An arginine in a short helix of the flagellar assembly factor FliW, from Eubacteriales, is met by both chains of the antibody Fv studied here. All structures and binding effects below are computed predictions, not measurements.

Target sequence: MISLQSLDDETLSFILMNPFRIFPDYTPEISGQDLRELGAESPDDISYYVVSTIRETVAGSTVNLKAPLAVNALNRRAKQIILDQPEYTFRHALGSTNRKEGE

Starting heavy and light chains: VH: EVQLVQSGAEVKKPGDSLKISCKGSGYTFTNDMIGWVRQKPGKGLEWMGIIFTRNSRTRYSPSSLGQVSISVDKSISTAYLQWSSLKASDTAMYYCARRPIESGFYSSIAELEYWGQGTLVTVSS VL: QSVLTQPPSVSAAPGQKVTISCSGSNSNIGFMGFSWYQQLPETAPKLLIYEDNERPSGIPDRFSGSKSGTSATLGITGLQTGDEADYYCGTQPENRPRLVFGTGTKVTVL

Co-folded model of the target and the binder:
Amino acid sequence: MISLQSLDDETLSFILMNPFRIFPDYTPEISGQDLRELGAESPDDISYYVVSTIRETVAGSTVNLKAPLAVNALNRRAKQIILDQPEYTFRHALGSTNRKEGE
Amino acid sequence: EVQLVQSGAEVKKPGDSLKISCKGSGYTFTNDMIGWVRQKPGKGLEWMGIIFTRNSRTRYSPSSLGQVSISVDKSISTAYLQWSSLKASDTAMYYCARRPIESGFYSSIAELEYWGQGTLVTVSS
Amino acid sequence: QSVLTQPPSVSAAPGQKVTISCSGSNSNIGFMGFSWYQQLPETAPKLLIYEDNERPSGIPDRFSGSKSGTSATLGITGLQTGDEADYYCGTQPENRPRLVFGTGTKVTVL
Repeated sequence: MISLQSLDDETLSFILMNPFRIFPDYTPEISGQDLRELGAESPDDISYYVVSTIRETVAGSTVNLKAPLAVNALNRRAKQIILDQPEYTFRHALGSTNRKEGE
Repeated sequence: EVQLVQSGAEVKKPGDSLKISCKGSGYTFTNDMIGWVRQKPGKGLEWMGIIFTRNSRTRYSPSSLGQVSISVDKSISTAYLQWSSLKASDTAMYYCARRPIESGFYSSIAELEYWGQGTLVTVSS
Repeated sequence: QSVLTQPPSVSAAPGQKVTISCSGSNSNIGFMGFSWYQQLPETAPKLLIYEDNERPSGIPDRFSGSKSGTSATLGITGLQTGDEADYYCGTQPENRPRLVFGTGTKVTVL
């Protein structure tokens, strides 16, 4: 988890997060061209990070599910990719992500 | 009362196609994840892949990618594992499994609480 | 690649305690939490422990789990003949949509 603080707005931070902690069902589908540019032979070689914009509350915070940072840890190449999957958006609200069960 | 009931044992020849099933009951099938795990004779558990039942999207292990197909039919609460051409090395026990009904916030796909009984697939000449 | 290594076997007399280690090979192992599974002979695996140290309903407290860094430990106290089984750890590597199982440990009750 990596944090950046905005100098222009003290209530605004950018955090690089593990999307699978927030959305266990996150299923990014990397294109063949992006895979080749990363030097990876398999999508299973890719680790994914997402940028979140953190406000003072979770309700005002968002995460970029559409454009994850894709990393091939074996060769340390990284690229921000844009997914073709229509269910993912650039500013997904974090307040809507909790899949609470048991009630 | 959550149950995953798998199709029966199969005896097949190399080159045969096969589709085995995993039917879920006692929970809402359309908003969850079904994993497939194989166990070759005398060996440990090996994750093959998952399907998210809401949108039918899949993930495969490297050894399963391009070798097998995972699918779902939500109308009958059933997930499938399918081969177009079996090999002798596909001889194994195949389990379906799913995560807890009462998952907490940030639950992971590694929490497989409910398991089917297994489907033994034997592929021999 | 990510590997979860377990001892092939452990054994003890009834009533004794056994521990089973599960060691991750990469720094991205264990942050998503560890699970443990019991596989009795001729049966499907059964979840014993999730989120490192939590027990599902119906699992007795003589089964316990802990984590240290990229490694996990399953403890079984008051060992019973019915505990003779194979035990597997499992986890999701950080930042990846996949599951990894450990190599498995056979528990023998002497």

Numbering is sequential along each chain. Binder residues are marked heavy or light; all others are the target's. Each round modifies the parent, the best design so far.

## Round 1

Problem: What is the expected binding outcome of heavy F52L/R99N/I101L with light R98G?

Solution: Probably much diminished binding. In the parent, heavy Phe52 rests against Pro24, Asp25 and Thr27, while heavy Arg99 and light Arg98 form salt bridges with Asp25 and Asp44. Losing the ring and both charges together may explain why the variant cannot be placed reliably.

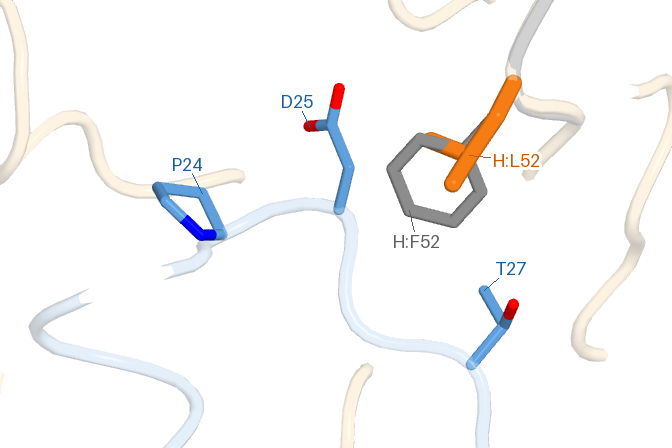
Heavy F52L overlaid on the parent's pose near Pro24, Asp25 and Thr27, with the old side chain gray, the new one orange and target residues blue. Each close-up shows one of several predicted models, with close polar atoms joined by dashes; the text follows the consensus of the predictions, so the two can differ.

## Round 2

Problem: What happens to binding if we go with heavy R99D/F105L/Y106M and light R96Y?

Solution: Predicted binding gets far weaker, and the docking becomes uncertain. Heavy Asp99 could repel Asp25, and light Tyr96 is unlikely to reproduce the arginine's hydrogen bonds to Ser47 and the Asp44 backbone.

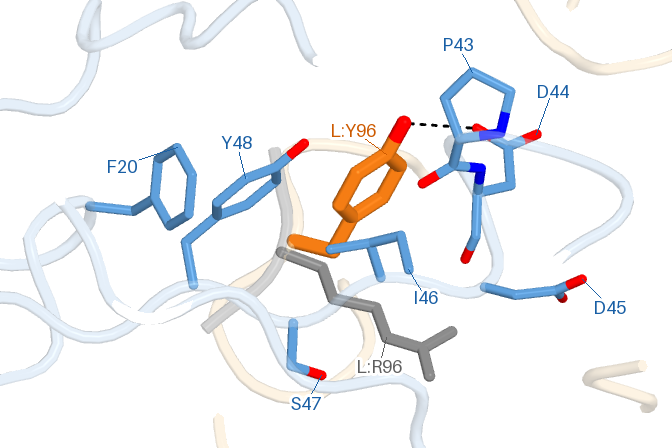
Light R96Y beside Asp44, Asp45 and Ser47.

## Round 3

Problem: What does heavy R99F/P100S/S107G with light M32Q do to the strength of the complex?

Solution: It is predicted to weaken it. Light Met32 lies against Phe20 and Arg21, where polar glutamine may fit less well. Heavy position 99 also loses its charge, and no dependable arrangement emerges to separate these effects.

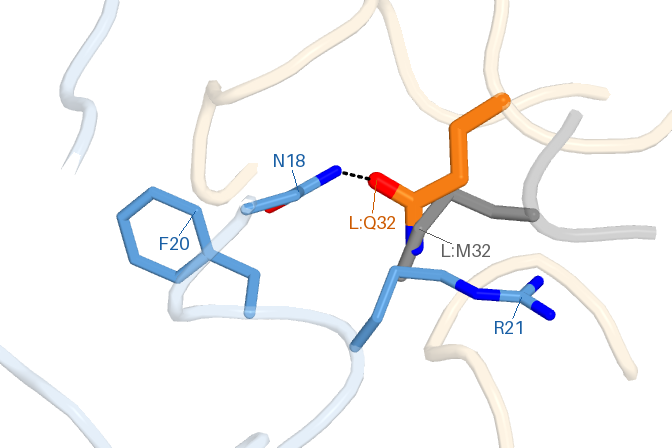
Light M32Q near Asn18, Phe20 and Arg21.

## Round 4

Problem: Does heavy N31D/Y106E with light N95S undermine what the parent already does well?

Solution: Yes, severely, in the prediction. Light Asn95 nestles against Asn18 and Tyr49 and hydrogen-bonds to the Tyr48 backbone; serine may be too short to do all this. Heavy Glu106 could in principle pair with Arg21, but the model is too uncertain to show it.

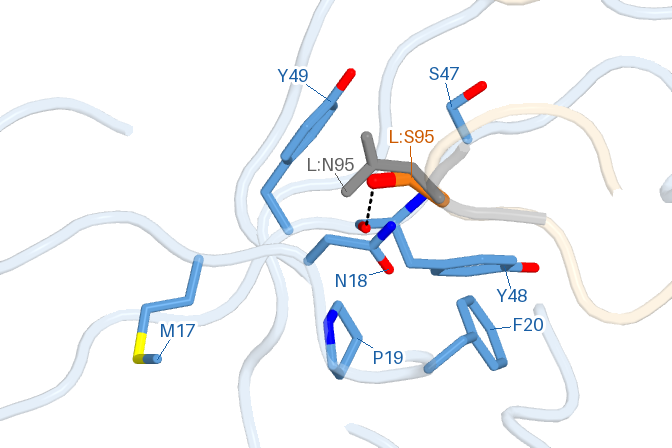
Light N95S beside Asn18, Tyr48 and Tyr49.

## Round 5

Problem: Suppose heavy I101F/F105Y/S107A and light F31V are introduced. What happens to binding?

Solution: Probably little change, so the parent stays. The three heavy positions make marginal contact at most, before and after. Light position 31 holds Arg21 through its backbone, which valine does just as phenylalanine does.

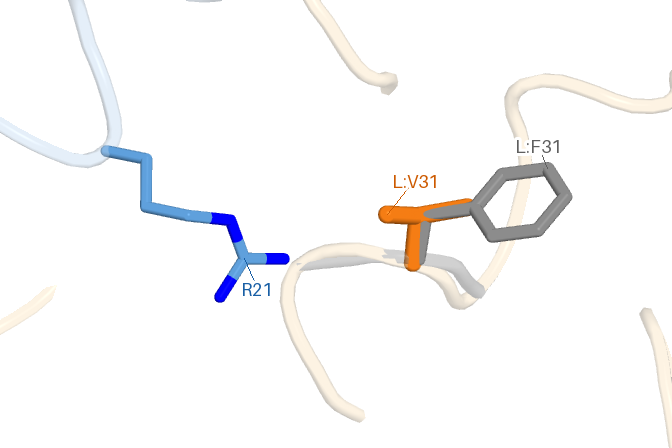
Light F31V next to Arg21.

## Round 6

Problem: Does heavy N55D/F105M with light R96L/P97E do anything to binding?

Solution: Yes, it is predicted to weaken it sharply, leaving no trustworthy binding geometry. Light Pro97 sits against Phe20, a nonpolar neighbor that plausibly suits glutamate poorly. Leucine at light 96 also lacks the arginine's hydrogen-bonding groups.

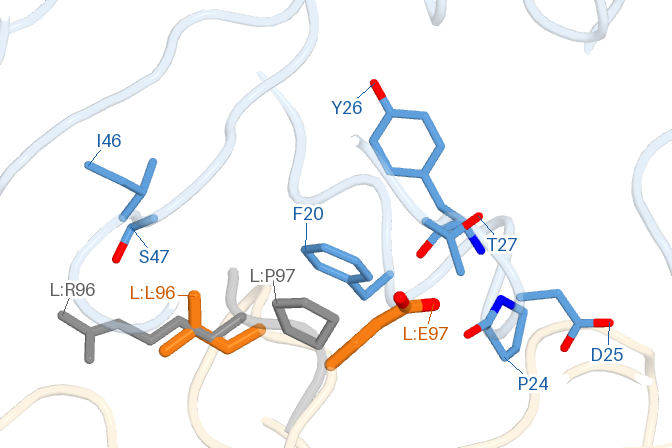
Light R96L/P97E overlaid on the parent's pose near Phe20, Ile46 and Ser47.

## Round 7

Problem: What is the expected binding outcome of heavy N55Y/P100Q/F105Y with light N95K?

Solution: Probably much poorer binding, with the antibody's position unresolved. The heavy replacements fall where the parent has little contact. Suspicion therefore falls on light Lys95, which may fit the Tyr48 strand less well than asparagine, though it is not tested alone.

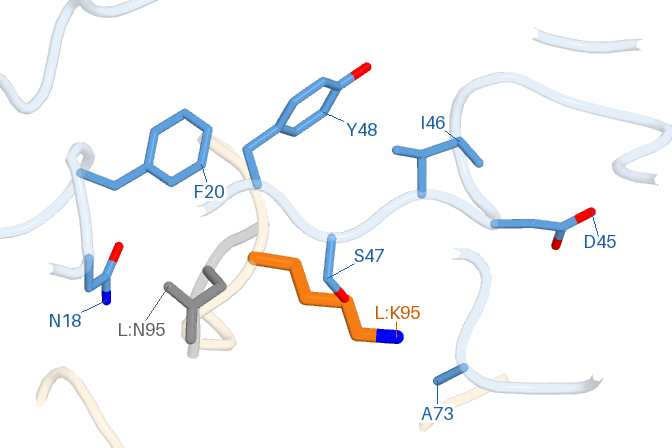
Light N95K overlaid on the parent's pose near Asn18, Ser47 and Tyr48.

## Round 8

Problem: What happens to binding if we go with heavy N31E/R99H/E102H?

Solution: Predicted binding falls steeply, and no clear docking remains. Heavy Asn31 and Glu102 only graze the target. Histidine at heavy 99, shorter than arginine and mostly neutral, is unlikely to keep the Asp25 salt bridge and adds no obvious substitute.

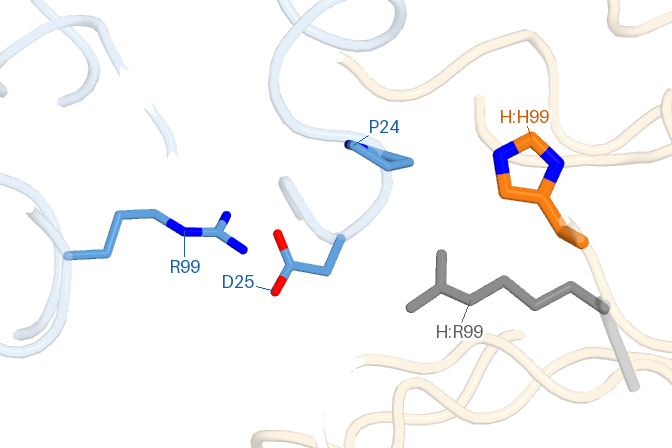
Heavy R99H near target Pro24, Asp25 and Arg99.

## Round 9

Problem: What does heavy I101G/F105D/Y106S with light E94G do to the strength of the complex?

Solution: It is expected to weaken it. Light Glu94 hydrogen-bonds to Asn18 and pairs with Arg21, which heavy Tyr106 also leans on. Shrinking both partners of Arg21 may be why the placement becomes doubtful.

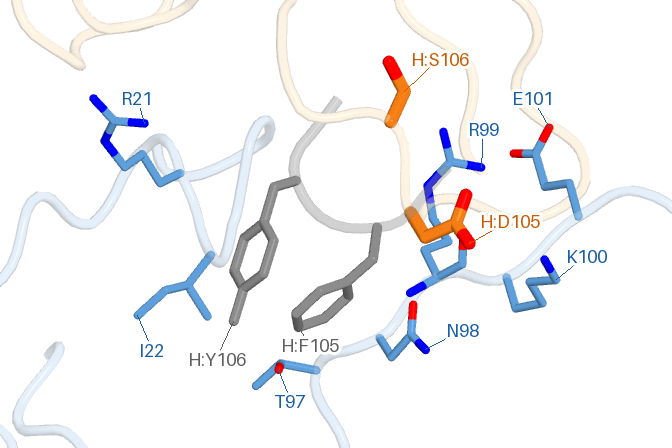
Heavy F105D/Y106S overlaid on the parent's pose near target Arg21, Ile22 and Arg99.

## Round 10

Problem: Does heavy D32S/F105Y with light R96L undermine the parent's hold on the target?

Solution: Yes, greatly, according to the model, which finds no reliable orientation. Heavy F105Y is tolerated in round 5, and heavy Asp32 has no lasting target contact. Leucine may suit the polar surroundings of light 96 poorly, although an indirect effect of heavy D32S remains possible.

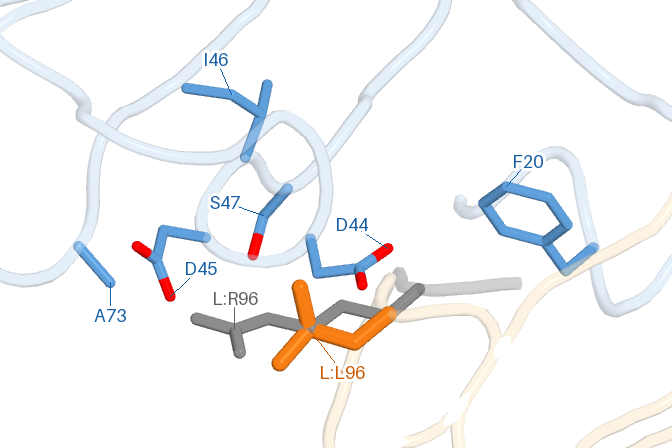
Light R96L beside Asp44, Ile46 and Ser47.

## Round 11

Problem: Suppose heavy R57H/R99G and light F31I are introduced. What happens to binding?

Solution: It probably weakens greatly, and the modelled complex is unreliable. Heavy Arg57 bridges to Glu29 and Glu87 while lying against Thr27 and Gln85. Removing it along with heavy Arg99 likely leaves this acidic surface short of positive partners.

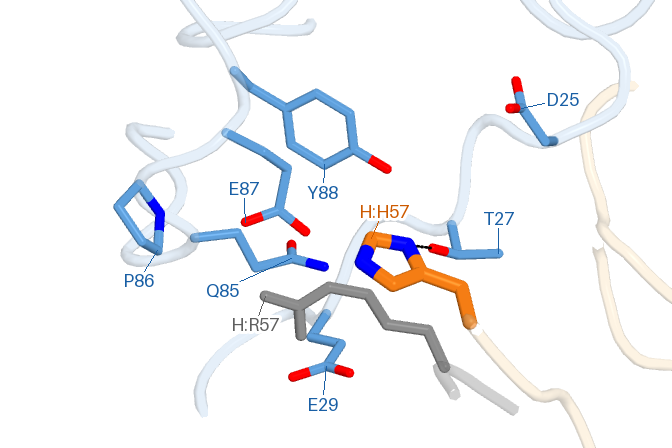
Heavy R57H near Thr27, Glu29, Gln85 and Glu87.

## Round 12

Problem: Does heavy F52K/P100N/Y106Q with light P97I do anything to binding?

Solution: Yes, predicted binding drops sharply, with no settled fit. The parent sets heavy Phe52 against Pro24, heavy Tyr106 against Arg21 and light Pro97 against Phe20. Exchanging all these rings for open side chains may cost too much packing.

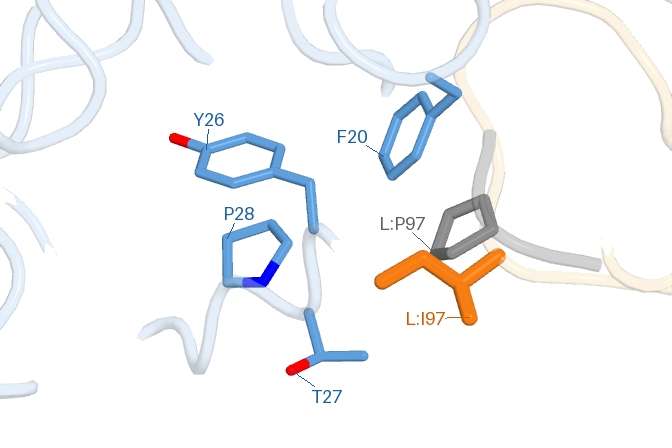
Light P97I near Phe20, Tyr26 and Thr27.

## Round 13

Problem: What is the expected binding outcome of heavy R59K/R99F/I101G?

Solution: Probably far weaker binding, in an uncertain orientation. Heavy Arg59 hydrogen-bonds to the Pro28 backbone, which lysine may not reach despite its matching charge. Heavy Phe99 cannot form the Asp25 salt bridge, so either replacement could contribute.

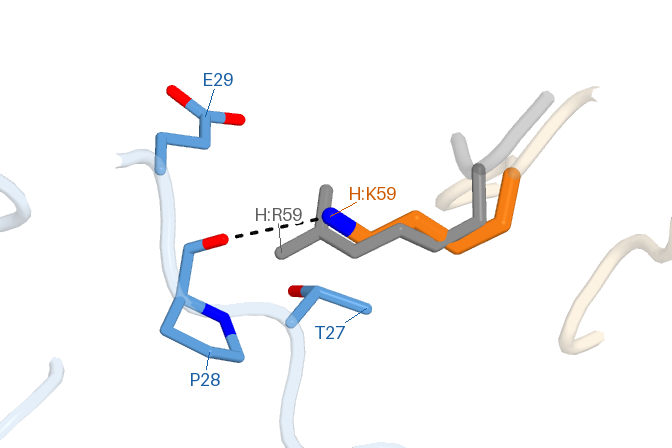
Heavy R59K beside Thr27, Pro28 and Glu29.

## Round 14

Problem: What happens to binding if we go with heavy N55H/S103Y/Y106D?

Solution: Predicted binding improves greatly, and this variant becomes the parent. Heavy Ser103 only brushes the target, whereas tyrosine spreads over target Phe23, Pro24, Asp25 and Arg99 and hydrogen-bonds to Asp25. Heavy His55 turns a marginal position into a hydrogen bond with the Asp25 backbone. Heavy Asp106 trades packing against Arg21 for a salt bridge.

Nearby, heavy Ile101 now meets Pro24, heavy Phe105 meets Met17, and heavy Gly104 bonds backbone to backbone with Ile22. Heavy Arg99 loses its Asp25 salt bridge, which thus appears dispensable once other partners arrive. No single replacement can take the credit.

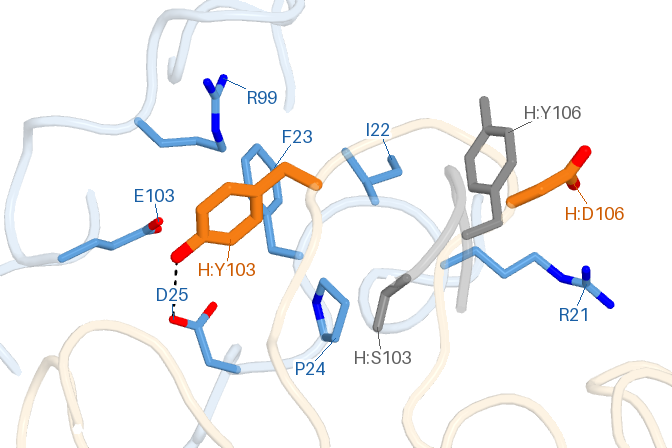
Heavy S103Y/Y106D near target Arg21, Phe23, Pro24, Asp25 and Arg99, with the earlier binder overlaid on the variant's pose.

## Round 15

Problem: What does heavy P100E with light F31G/R96T/R98L do to the strength of the complex?

Solution: It is predicted to strengthen it, so these replacements carry forward. Light Gly31 keeps the backbone bond to Arg21, and heavy position 100 still has no regular contact. Light Thr96 gives up the arginine's hydrogen bonds to Asp44, Asp45 and Ser47. Light Leu98 still rests on Asp44, but the salt bridge passes to heavy Arg59, which releases Pro28.

Heavy His55 shifts to the Asp25 side chain, heavy Arg57 gains a hydrogen bond to Tyr88, and heavy Phe105 leaves Met17. These exchanges do not clearly explain the gain, but they suggest neither light arginine is indispensable.

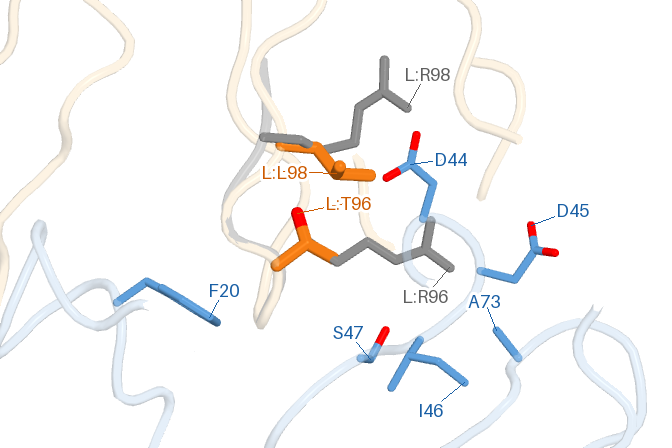
Light R96T/R98L beside Phe20, Asp44 and Ser47.

## Round 16

Problem: Does heavy Y103G/F105G with light G31F/M32E undermine what the parent already does well?

Solution: Yes, heavily, in the prediction, and the docking loses definition. Glycine removes the broad contact of heavy Tyr103, and two new glycines may loosen the loop. Light Met32, which lies against Arg21, also changes, so the cause is not isolated.

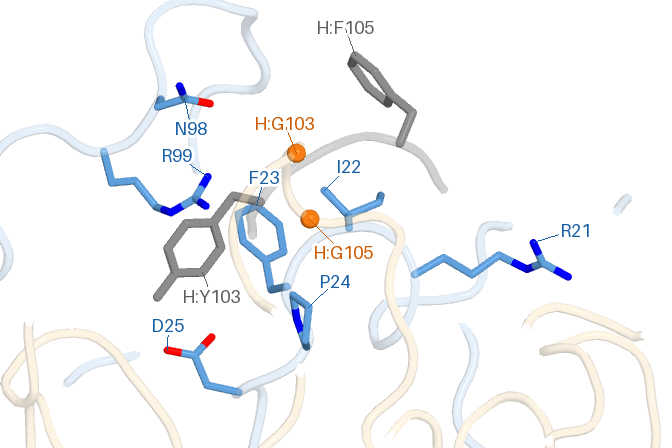
Heavy Y103G/F105G overlaid on the parent's pose near target Phe23, Pro24, Asp25 and Arg99.

## The final design

The best design comes from round 15 and carries heavy N55H/P100E/S103Y/Y106D and light F31G/R96T/R98L. Its interface is confidently modelled, and its predicted binding is far better than the starting design's.

Final heavy and light chains: VH: EVQLVQSGAEVKKPGDSLKISCKGSGYTFTNDMIGWVRQKPGKGLEWMGIIFTRHSRTRYSPSSLGQVSISVDKSISTAYLQWSSLKASDTAMYYCARREIEYGFDSSIAELEYWGQGTLVTVSS VL: QSVLTQPPSVSAAPGQKVTISCSGSNSNIGGMGFSWYQQLPETAPKLLIYEDNERPSGIPDRFSGSKSGTSATLGITGLQTGDEADYYCGTQPENTPLLVFGTGTKVTVL

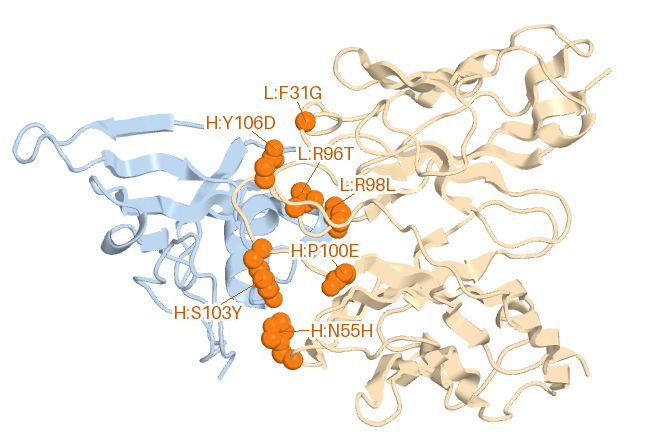
The final complex, with the target pale blue, the binder pale orange and side chains that differ from the start as orange spheres.

## What this target wants

The predictions favor surrounding Arg21 with acidic side chains at light 94 and heavy 106, methionine packing at light 32, and backbone hydrogen bonds from light 31 and heavy 107. On the Phe23 to Asp25 loop, they favor rings: phenylalanine at heavy 52, with histidine at heavy 55 and tyrosine at heavy 103 also hydrogen-bonding to Asp25. Arginines at heavy 57 and 59 serve Glu87 and Asp44, while light Asn95 holds the Tyr48 strand and light Pro97 covers Phe20.

The predictions disfavor designs that shrink heavy Tyr103 or light Glu94, replace light Asn95 or Pro97, or put leucine or tyrosine at light 96, where threonine is accepted. They also disfavor removing salt bridges without supplying other partners. Because every round combines replacements, these preferences are inferences about each position.